Nanobody substitutions against a bacterial FeS cluster biogenesis protein

The target was a bacterial FeS cluster biogenesis domain-containing protein.

Target sequence: MNLFEITDEAKNQIEKLLKKNPGKYAVSLAVNGGGCAGFKYEWGFADTKESIAGGDHIEDWQTGRFVVDEVSMMYIAGTKIDFVEETFGSQFEISNPNSKASCGCGESFGV

Starting nanobody, numbered sequentially along the chain: QVQLVESGGGLVQAGGSLRLSCAASGSVSSNDPMGWYRQAPGKQRELVAAIRGEDNIAYADSVKGRFTISRDNAKNTVYLQMNSLKPGDTAVYYCNLNQVTRRGIESYWGQGTQVTVSS

In silico complex, binder last:
């Protein structure tokens, strides 16, 4: 199921994070209240395969794994997940390529 | 509180069409994501289509080009137009709405409507 875009740059960074944290099964993304759009993205890890619920969305490309919980998928669908390196730092960036309005309220995770 | 009322399911032959409707009552916003999940027997529930705001629309690859989600904000109703139906689309279809509150995300689900596609 391919409801969002995840760039090669983001996949590469997820792979690096998992290599640096070998006890973690996957990088996770969830949505919680807060932020300027009324919600915010929260990055983390899933510790084990068993911690992933049956309705959760998982991307597994052999060298990396990325998980989004079922409820958070409604906020991730239609977005592009990128990893951006700039002069002032590097971060995951989540954007809606079709939206005319954007808050840009992502967290700096894994830099 | 939000309540969701689904309609439009049924039995249809392969290649046919159905239109599902989901009317939301209560305090809702066009920025509250709404969408359709489906669950076939013995399978996990999967997101089929989602809409948030005016132009944040996404589809599962298995339904792209065949299904269209739309929203009537005046009626707080979301629709799923399902064309070129296949036996593999047979499932219970659930409407879902999510709201971010100070306590977290509140998720609301319809009762489900059966879609059966015969070969």
């Amino acid at each position: 199921m391919n409801l969002f875009e995840i760039t090669d740059e983001a996949k590469n960074q997820i792979e690096k994070l998992l290599k640096k944290n070998p006890g973690k099964y996957a990088v996770s993304l969830a949505v919680n209240g807060g932020g300027c759009a009324g919600f915010k993205y929260e990055w983390g890890f899933a510790d084990t395969k068993e911690s992933i619920a049956g309705g959760d969305h998982i991307e597994d490309w052999q060298t990396g794994r990325f998980v989004v919980d079922e409820v958070s998928m409604m906020y991730i669908a239609g977005t592009k997940i990128d990893f951006v390196e700039e002069t002032f730092g590097s971060q995951f960036e989540i954007s809606n390529p079709n939206s005319k309005a954007s808050c840009g309220c992502g967290e700096s995770f894994g830099v | 509180q939000v309540q969701l009322v689904e309609s439009g399911g049924g039995l249809v032959q392969a290649g046919g069409s159905l239109r599902l409707s989901c009317a939301a009552s209560g305090s809702v916003s066009s920025n509250d994501p709404m969408g359709w999940y489906r669950q076939a027997p013995g399978k996990q529930r999967e997101l089929v289509a989602a809409i948030r705001g005016e132009d944040n629309i996404a589809y599962a690859d298995s339904v792209k080009g065949r299904f269209t989600i739309s929203r009537d904000n005046a009626k707080n109703t979301v629709y799923l137009q399902m064309n070129s139906l296949k036996p593999g689309d047979t499932a219970v279809y659930y409407c879902n709405l999510n709201q971010v509150t100070r306590r977290g995300i509140e998720s609301y689900w319809g009762q489900g409507t059966q879609v059966t596609v015969s070969s």

All structures and effects on binding were computed rather than measured.

The first mutant was Arg52Tyr + Asn96Phe. Binder Arg52, in CDR2, had only grazed target Phe39, Tyr41, Met74, Tyr75 and Thr79, and binder Asn96, in CDR3, had just reached target Met74. The predicted effect was strongly negative. The mutant could not be placed reliably on the target. Two added rings may have crowded the interface, but neither could be blamed individually.

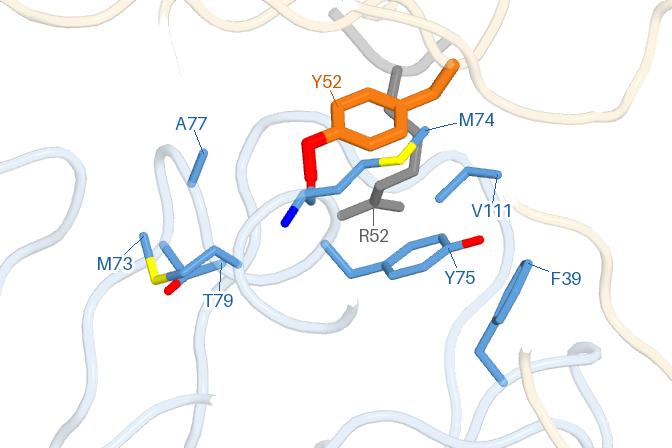
Arg52Tyr near target Phe39, Met74 and Tyr75, with the old side chain gray, the new one orange and target residues blue. Throughout, dashed lines are the polar contacts of just the one model drawn; a bond that most other predictions lack is treated as absent in the text.

Asn96Tyr changed only the binder asparagine at the edge of target Met74. It was computed to be unfavorable. The tyrosine packed against Met74, but framework Tyr37 lost its own contact there, and binder Glu46 and Ala60 left target Met1. The ring seemed to gain its place at the expense of existing packing.

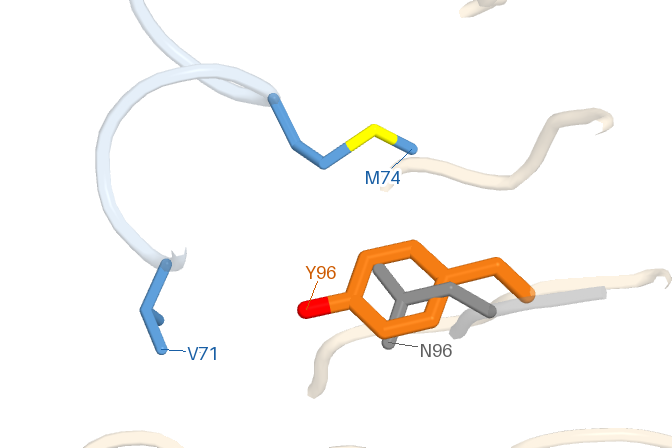
Asn96Tyr beside target Val71 and Met74.

Asn98Gly removed the side chain of a CDR3 residue that had rested against target Met74 and Tyr75 and made a backbone hydrogen bond to Tyr75. The predicted effect was positive, and this mutant became the parent. Gly98 kept little contact with either residue, and binder Glu46 and Ala60 left target Met1. However, binder Asn96 now packed against target Met74, and binder Asp55 gained a backbone hydrogen bond to target Asn98. Making room may have let the binder settle better around the target helix.

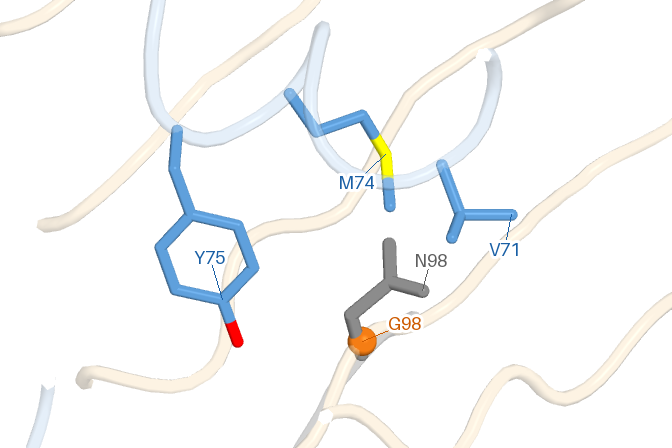
Asn98Gly with target Val71, Met74 and Tyr75.

Val100Glu + Ile105Leu altered two hydrophobic CDR3 residues. Val100 had lain against target Gly33, Phe39 and Tyr75, and Ile105 against target Val31 and Tyr75. The pair was computed to be unfavorable. Glu100 retained only the Gly33 contact, while Leu105 kept the isoleucine's partners and added target Asn32. Lost aromatic packing or the different branching of leucine could have been responsible.

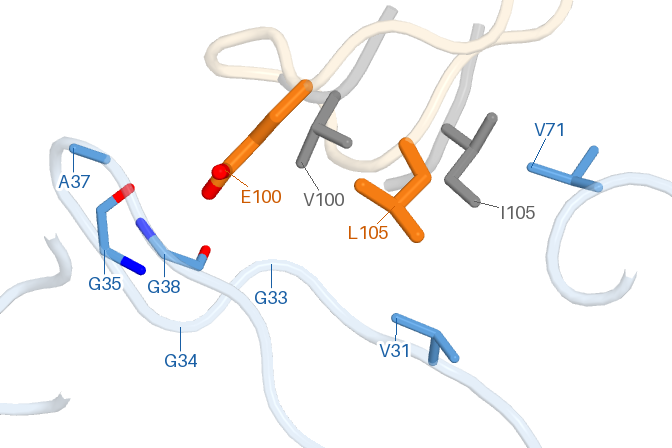
Val100Glu + Ile105Leu near target Val31, Gly33, Gly38 and Val71.

Val100Glu + Gly104Asp replaced the same valine along with a CDR3 glycine that had skimmed target Asn32 and Gly33. This combination was computed to be favorable, and both substitutions were carried forward. Glu100 packed against target Gly38 and Tyr75 and hydrogen-bonded to Tyr75, while Asp104 stayed peripheral. Binder Arg103 gained a backbone-to-backbone hydrogen bond with target Gly33, and binder Trp109 reached target Val71. The contrast with the preceding mutant suggested that the value of glutamate depended on how the rest of the loop positioned it.

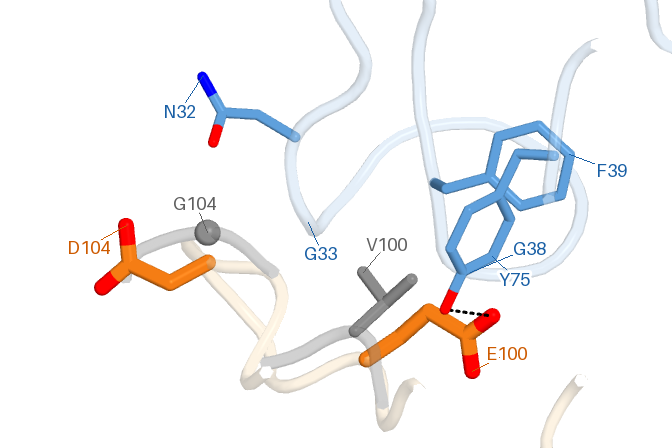
Val100Glu + Gly104Asp with target Asn32, Gly33, Gly38 and Tyr75.

In Tyr59Phe + Asn96Tyr, the original CDR2 tyrosine had brushed target Asn2 and Leu3, and the binder asparagine had packed against target Met74. The predicted effect was neutral, so the parent was retained. Tyr96 contacted target Val71 as well as Met74, while binder Ser107 lost Val71 and binder Thr101 gained a main-chain hydrogen bond with target Gly34. Gains and losses may have cancelled. The room left by Gly98 could explain why the ring was now tolerated, although other residues had changed too.

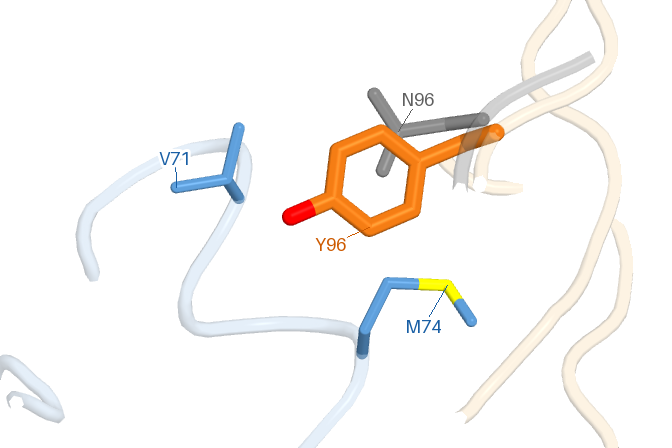
Asn96Tyr next to target Val71 and Met74.

Asn31Asp + Asp32Asn moved a negative charge one position along CDR1, where neither residue had made steady contact with the target. The predicted effect was positive, and the mutant became the new parent. The replacements made no steady contact either, so the contacts did not explain the gain. An indirect effect on loop shape or electrostatics was possible.

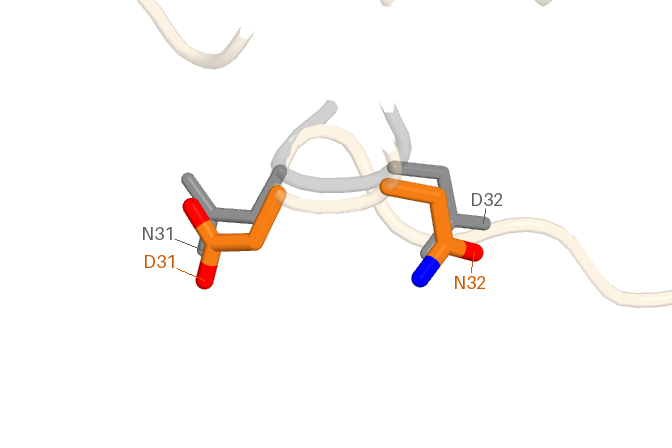
Asn31Asp + Asp32Asn, with no target residue close enough to be drawn.

Glu100Val + Ser107Val replaced the glutamate that had contacted target Gly38 and Tyr75, together with a CDR3 serine resting on target Val71. It was computed to be highly unfavorable. Val107 still met Val71, and Val100 met Tyr75 without the glutamate's hydrogen bond. Although binder Gly98 gained a backbone bond to Tyr75, binder Arg103 lost its bond to target Gly33 and binder Trp109 left Val71. The likely cost was the loss of polar contacts that held CDR3 in place, though Val107 may have contributed.

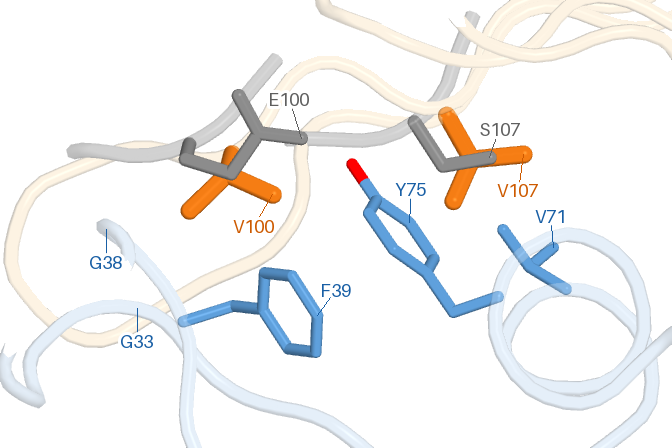
Glu100Val + Ser107Val near target Gly38, Val71 and Tyr75.

Arg52His + Glu100Phe changed the same glutamate and the CDR2 arginine, which had lightly touched target Phe39, Tyr75 and Asn96. Here the predicted effect was negative. His52 made only marginal contact. Phe100 packed against target Gly38, Phe39 and Tyr75, but the hydrogen bond to Tyr75 disappeared, as did the one between binder Arg103 and target Gly33. Aromatic packing apparently did not make up for what the pair removed.

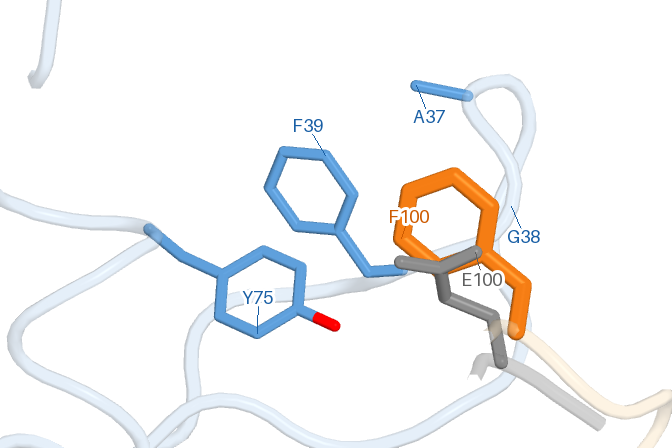
Glu100Phe among target Ala37, Gly38, Phe39 and Tyr75.

Tyr59Asn put a small polar residue in place of the CDR2 ring that had brushed target Asn2 and Leu3. Predicted binding was essentially unchanged, and the parent was kept. Asn59 made only faint contact with Leu3, consistent with a position that contributed little to the interface.

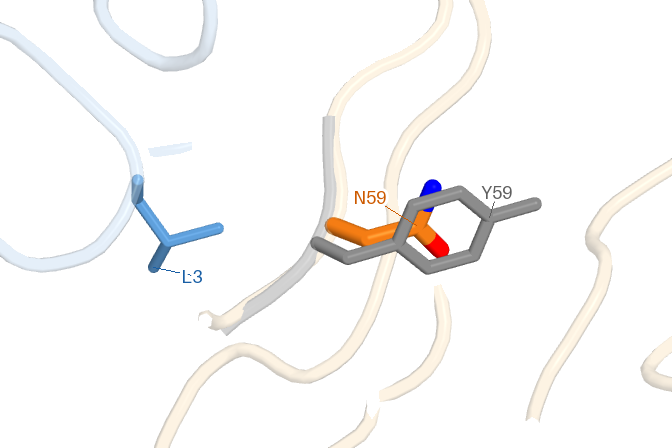
Tyr59Asn beside target Leu3.

Gly35Glu added a charged side chain to a CDR1 position that had been just within reach of target Met74. The predicted effect was large and negative. No dependable pose emerged, so new contacts could not be assigned. The glycine probably left space for the methionine, in a spot ill suited to either bulk or charge.

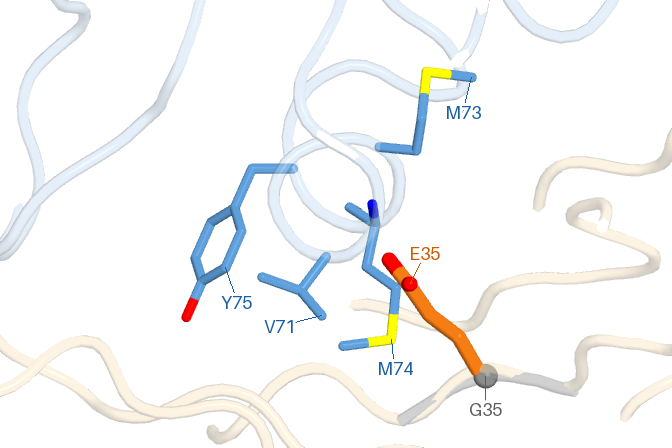
Gly35Glu laid onto the parent's pose, with target Val71, Met73, Met74 and Tyr75.

Arg52Lys + Ile105Val made two conservative substitutions. Binder Arg52 had lain at the fringe of target Phe39, Tyr75 and Asn96, and binder Ile105 had packed against target Val31, Asn32 and Tyr75. Together they were computed to be unfavorable. Val105 kept the same partners and Lys52 remained marginal, so the contacts offered no clear explanation. The shorter valine may have filled its site less well, or lysine may have been a poor stand-in for arginine.

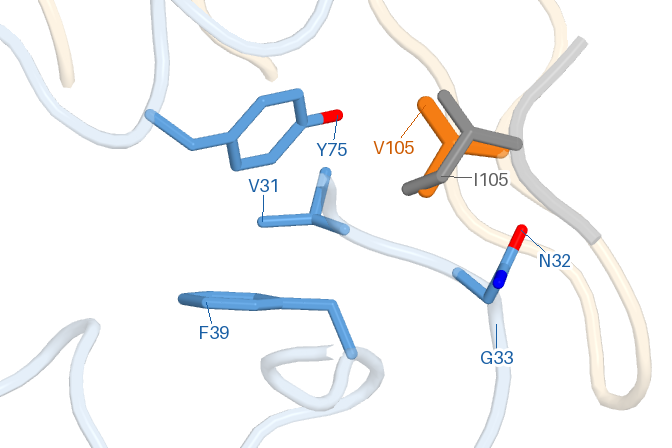
Ile105Val with target Val31, Asn32 and Tyr75.

Pro33Phe + Gln99Phe replaced a CDR1 proline seated on target Met74 and Tyr75 and a CDR3 glutamine that had scarcely met Tyr75. The predicted effect was negative. Phe33 kept the proline's partners and Phe99 made a backbone hydrogen bond to Tyr75, but binder Arg103 lost its bond to target Gly33. The added bulk, or the loss of proline's rigidity, may have shifted the loops.

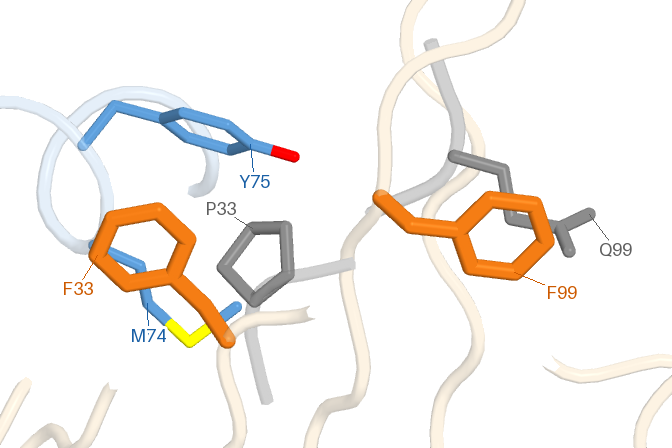
Pro33Phe + Gln99Phe next to target Met74 and Tyr75.

Gly98Ala + Glu100Asp added a methyl group where the binder had grazed target Met74 and Tyr75, and shortened the acid that had contacted target Gly38 and Tyr75. This mutant was computed to be unfavorable. Ala98 packed against Tyr75, and Asp100 hydrogen-bonded to it but no longer packed there. Binder Arg52 gained a bond to the Tyr75 backbone, whereas binder Ala50 and Trp109 lost target Met74 and Val71, respectively. Extra hydrogen bonding seemed not to offset poorer packing along the helix.

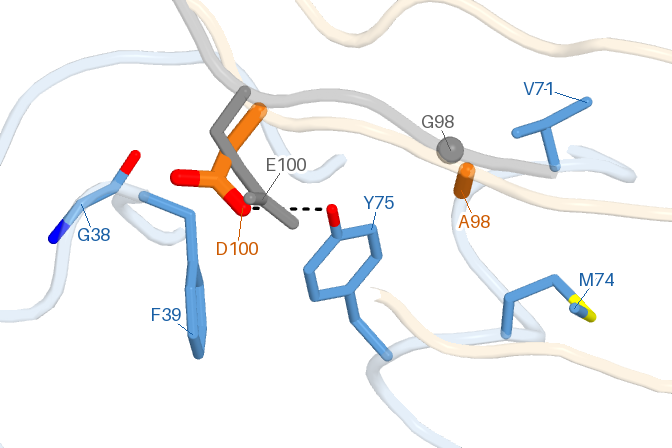
Gly98Ala + Glu100Asp near target Gly38, Val71, Met74 and Tyr75.

Glu100Leu + Arg103Asp changed two hydrogen-bonding CDR3 residues, the glutamate paired with target Tyr75 and the arginine whose backbone met that of target Gly33. The predicted effect was strongly negative. Leu100 packed broadly against target Asn32, Gly33, Phe39 and Tyr75, but both hydrogen bonds were gone and Asp103 hardly reached Asn32. Binder Arg52 gained packing on Tyr75, while binder Ile105 left Asn32 and binder Trp109 left target Val71. Removing the glutamate, reversing the charge at position 103, or both probably displaced the loop.

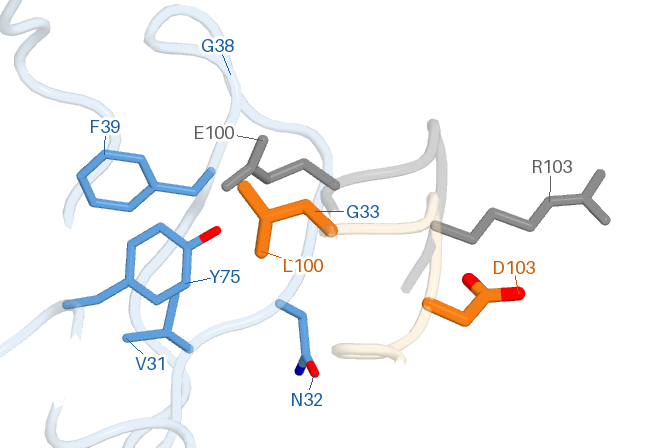
Glu100Leu + Arg103Asp with target Asn32, Gly33, Phe39 and Tyr75.

Asn56Thr + Asn96Ile replaced a CDR2 asparagine in slight contact with target Ala77 and Asn96, and the CDR3 asparagine lying against target Met74. It was computed to be about neutral and was not carried forward. Thr56 hydrogen-bonded to target Asn96, and binder Ile96 kept the Met74 contact. Binder Arg52, Ala58 and Ile105 gained contacts with target Tyr75, Leu3 and Val71, respectively, but binder Tyr37 lost Met74 and binder Trp109 lost Val71. The interface appeared to have rearranged without net benefit.

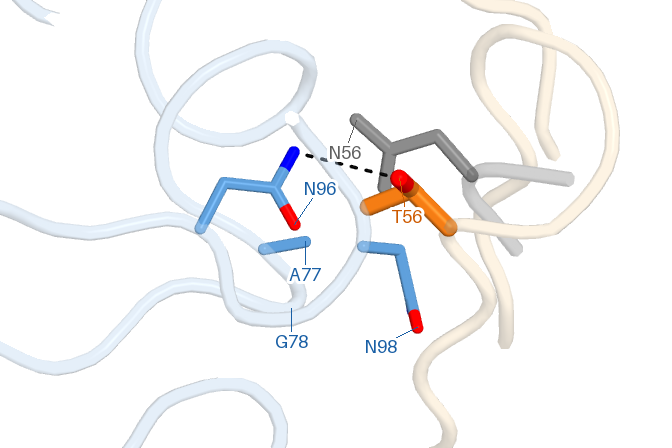
Asn56Thr beside target Ala77, Gly78, Asn96 and Asn98.

Gly35Leu + Gly98Ala enlarged two binder glycines, both lightly touching target Met74 and the latter also Tyr75. The combination was computed to be highly unfavorable, and no trustworthy pose was obtained. Because an earlier mutant with Ala98 had kept a pose while Gly35Glu had not, crowding at binder position 35 was the likelier cause, although leucine was not tested alone.

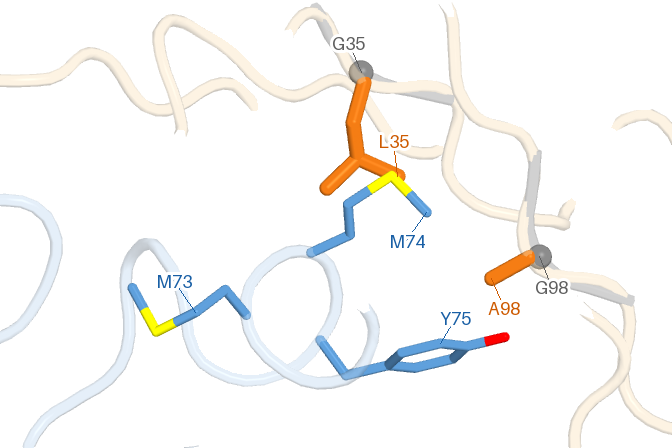
Gly35Leu + Gly98Ala laid onto the parent's pose, with target Met73, Met74 and Tyr75.

The best design overall carried Asn31Asp + Asp32Asn + Asn98Gly + Val100Glu + Gly104Asp. It was computed to be far more favorable than the starting nanobody, and its interface was predicted with confidence.

Final sequence: QVQLVESGGGLVQAGGSLRLSCAASGSVSSDNPMGWYRQAPGKQRELVAAIRGEDNIAYADSVKGRFTISRDNAKNTVYLQMNSLKPGDTAVYYCNLGQETRRDIESYWGQGTQVTVSS

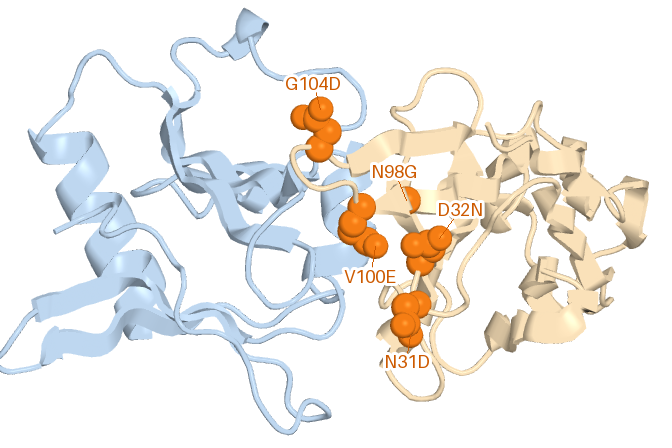
The whole final complex, with the target pale blue, the binder pale orange and side chains that differ from the start as orange spheres.

The predictions favored a binder that fitted closely around target Met74 and Tyr75 without crowding them. Binder Pro33, Tyr37, Leu47, Ala50 and Asn96 surrounded the methionine, and glycine was the preferred residue at binder positions 35 and 98. The framework also held target Glu70 through a salt bridge from Arg45 and contacts from Tyr37 and Trp109, although these residues were never varied.

In CDR3, the predictions favored glutamate at position 100, hydrogen-bonded to target Tyr75 and accompanied by Asp104, with Ile105 supplying hydrophobic packing against target Val31 and Tyr75. In the final design, the backbone of binder residues 101 to 103 paired with target Gly33 and Gly34, and every mutant that lost the Gly33 bond fared worse. The CDR1 pair Asp31 and Asn32 was also preferred, for no reason evident in the contacts.

Binder position 59 tolerated change, as did 56 and 96 in some combinations, without predicted gain. The changes to avoid were a large side chain at position 35, paired aromatic substitutions at 52 and 96 or at 33 and 99, and replacement of Glu100 with a hydrophobic or shorter residue, though each such replacement came with a second substitution. Across these mutants, the predictions favored room for the target helix and a hydrogen-bonded CDR3 over added hydrophobic bulk.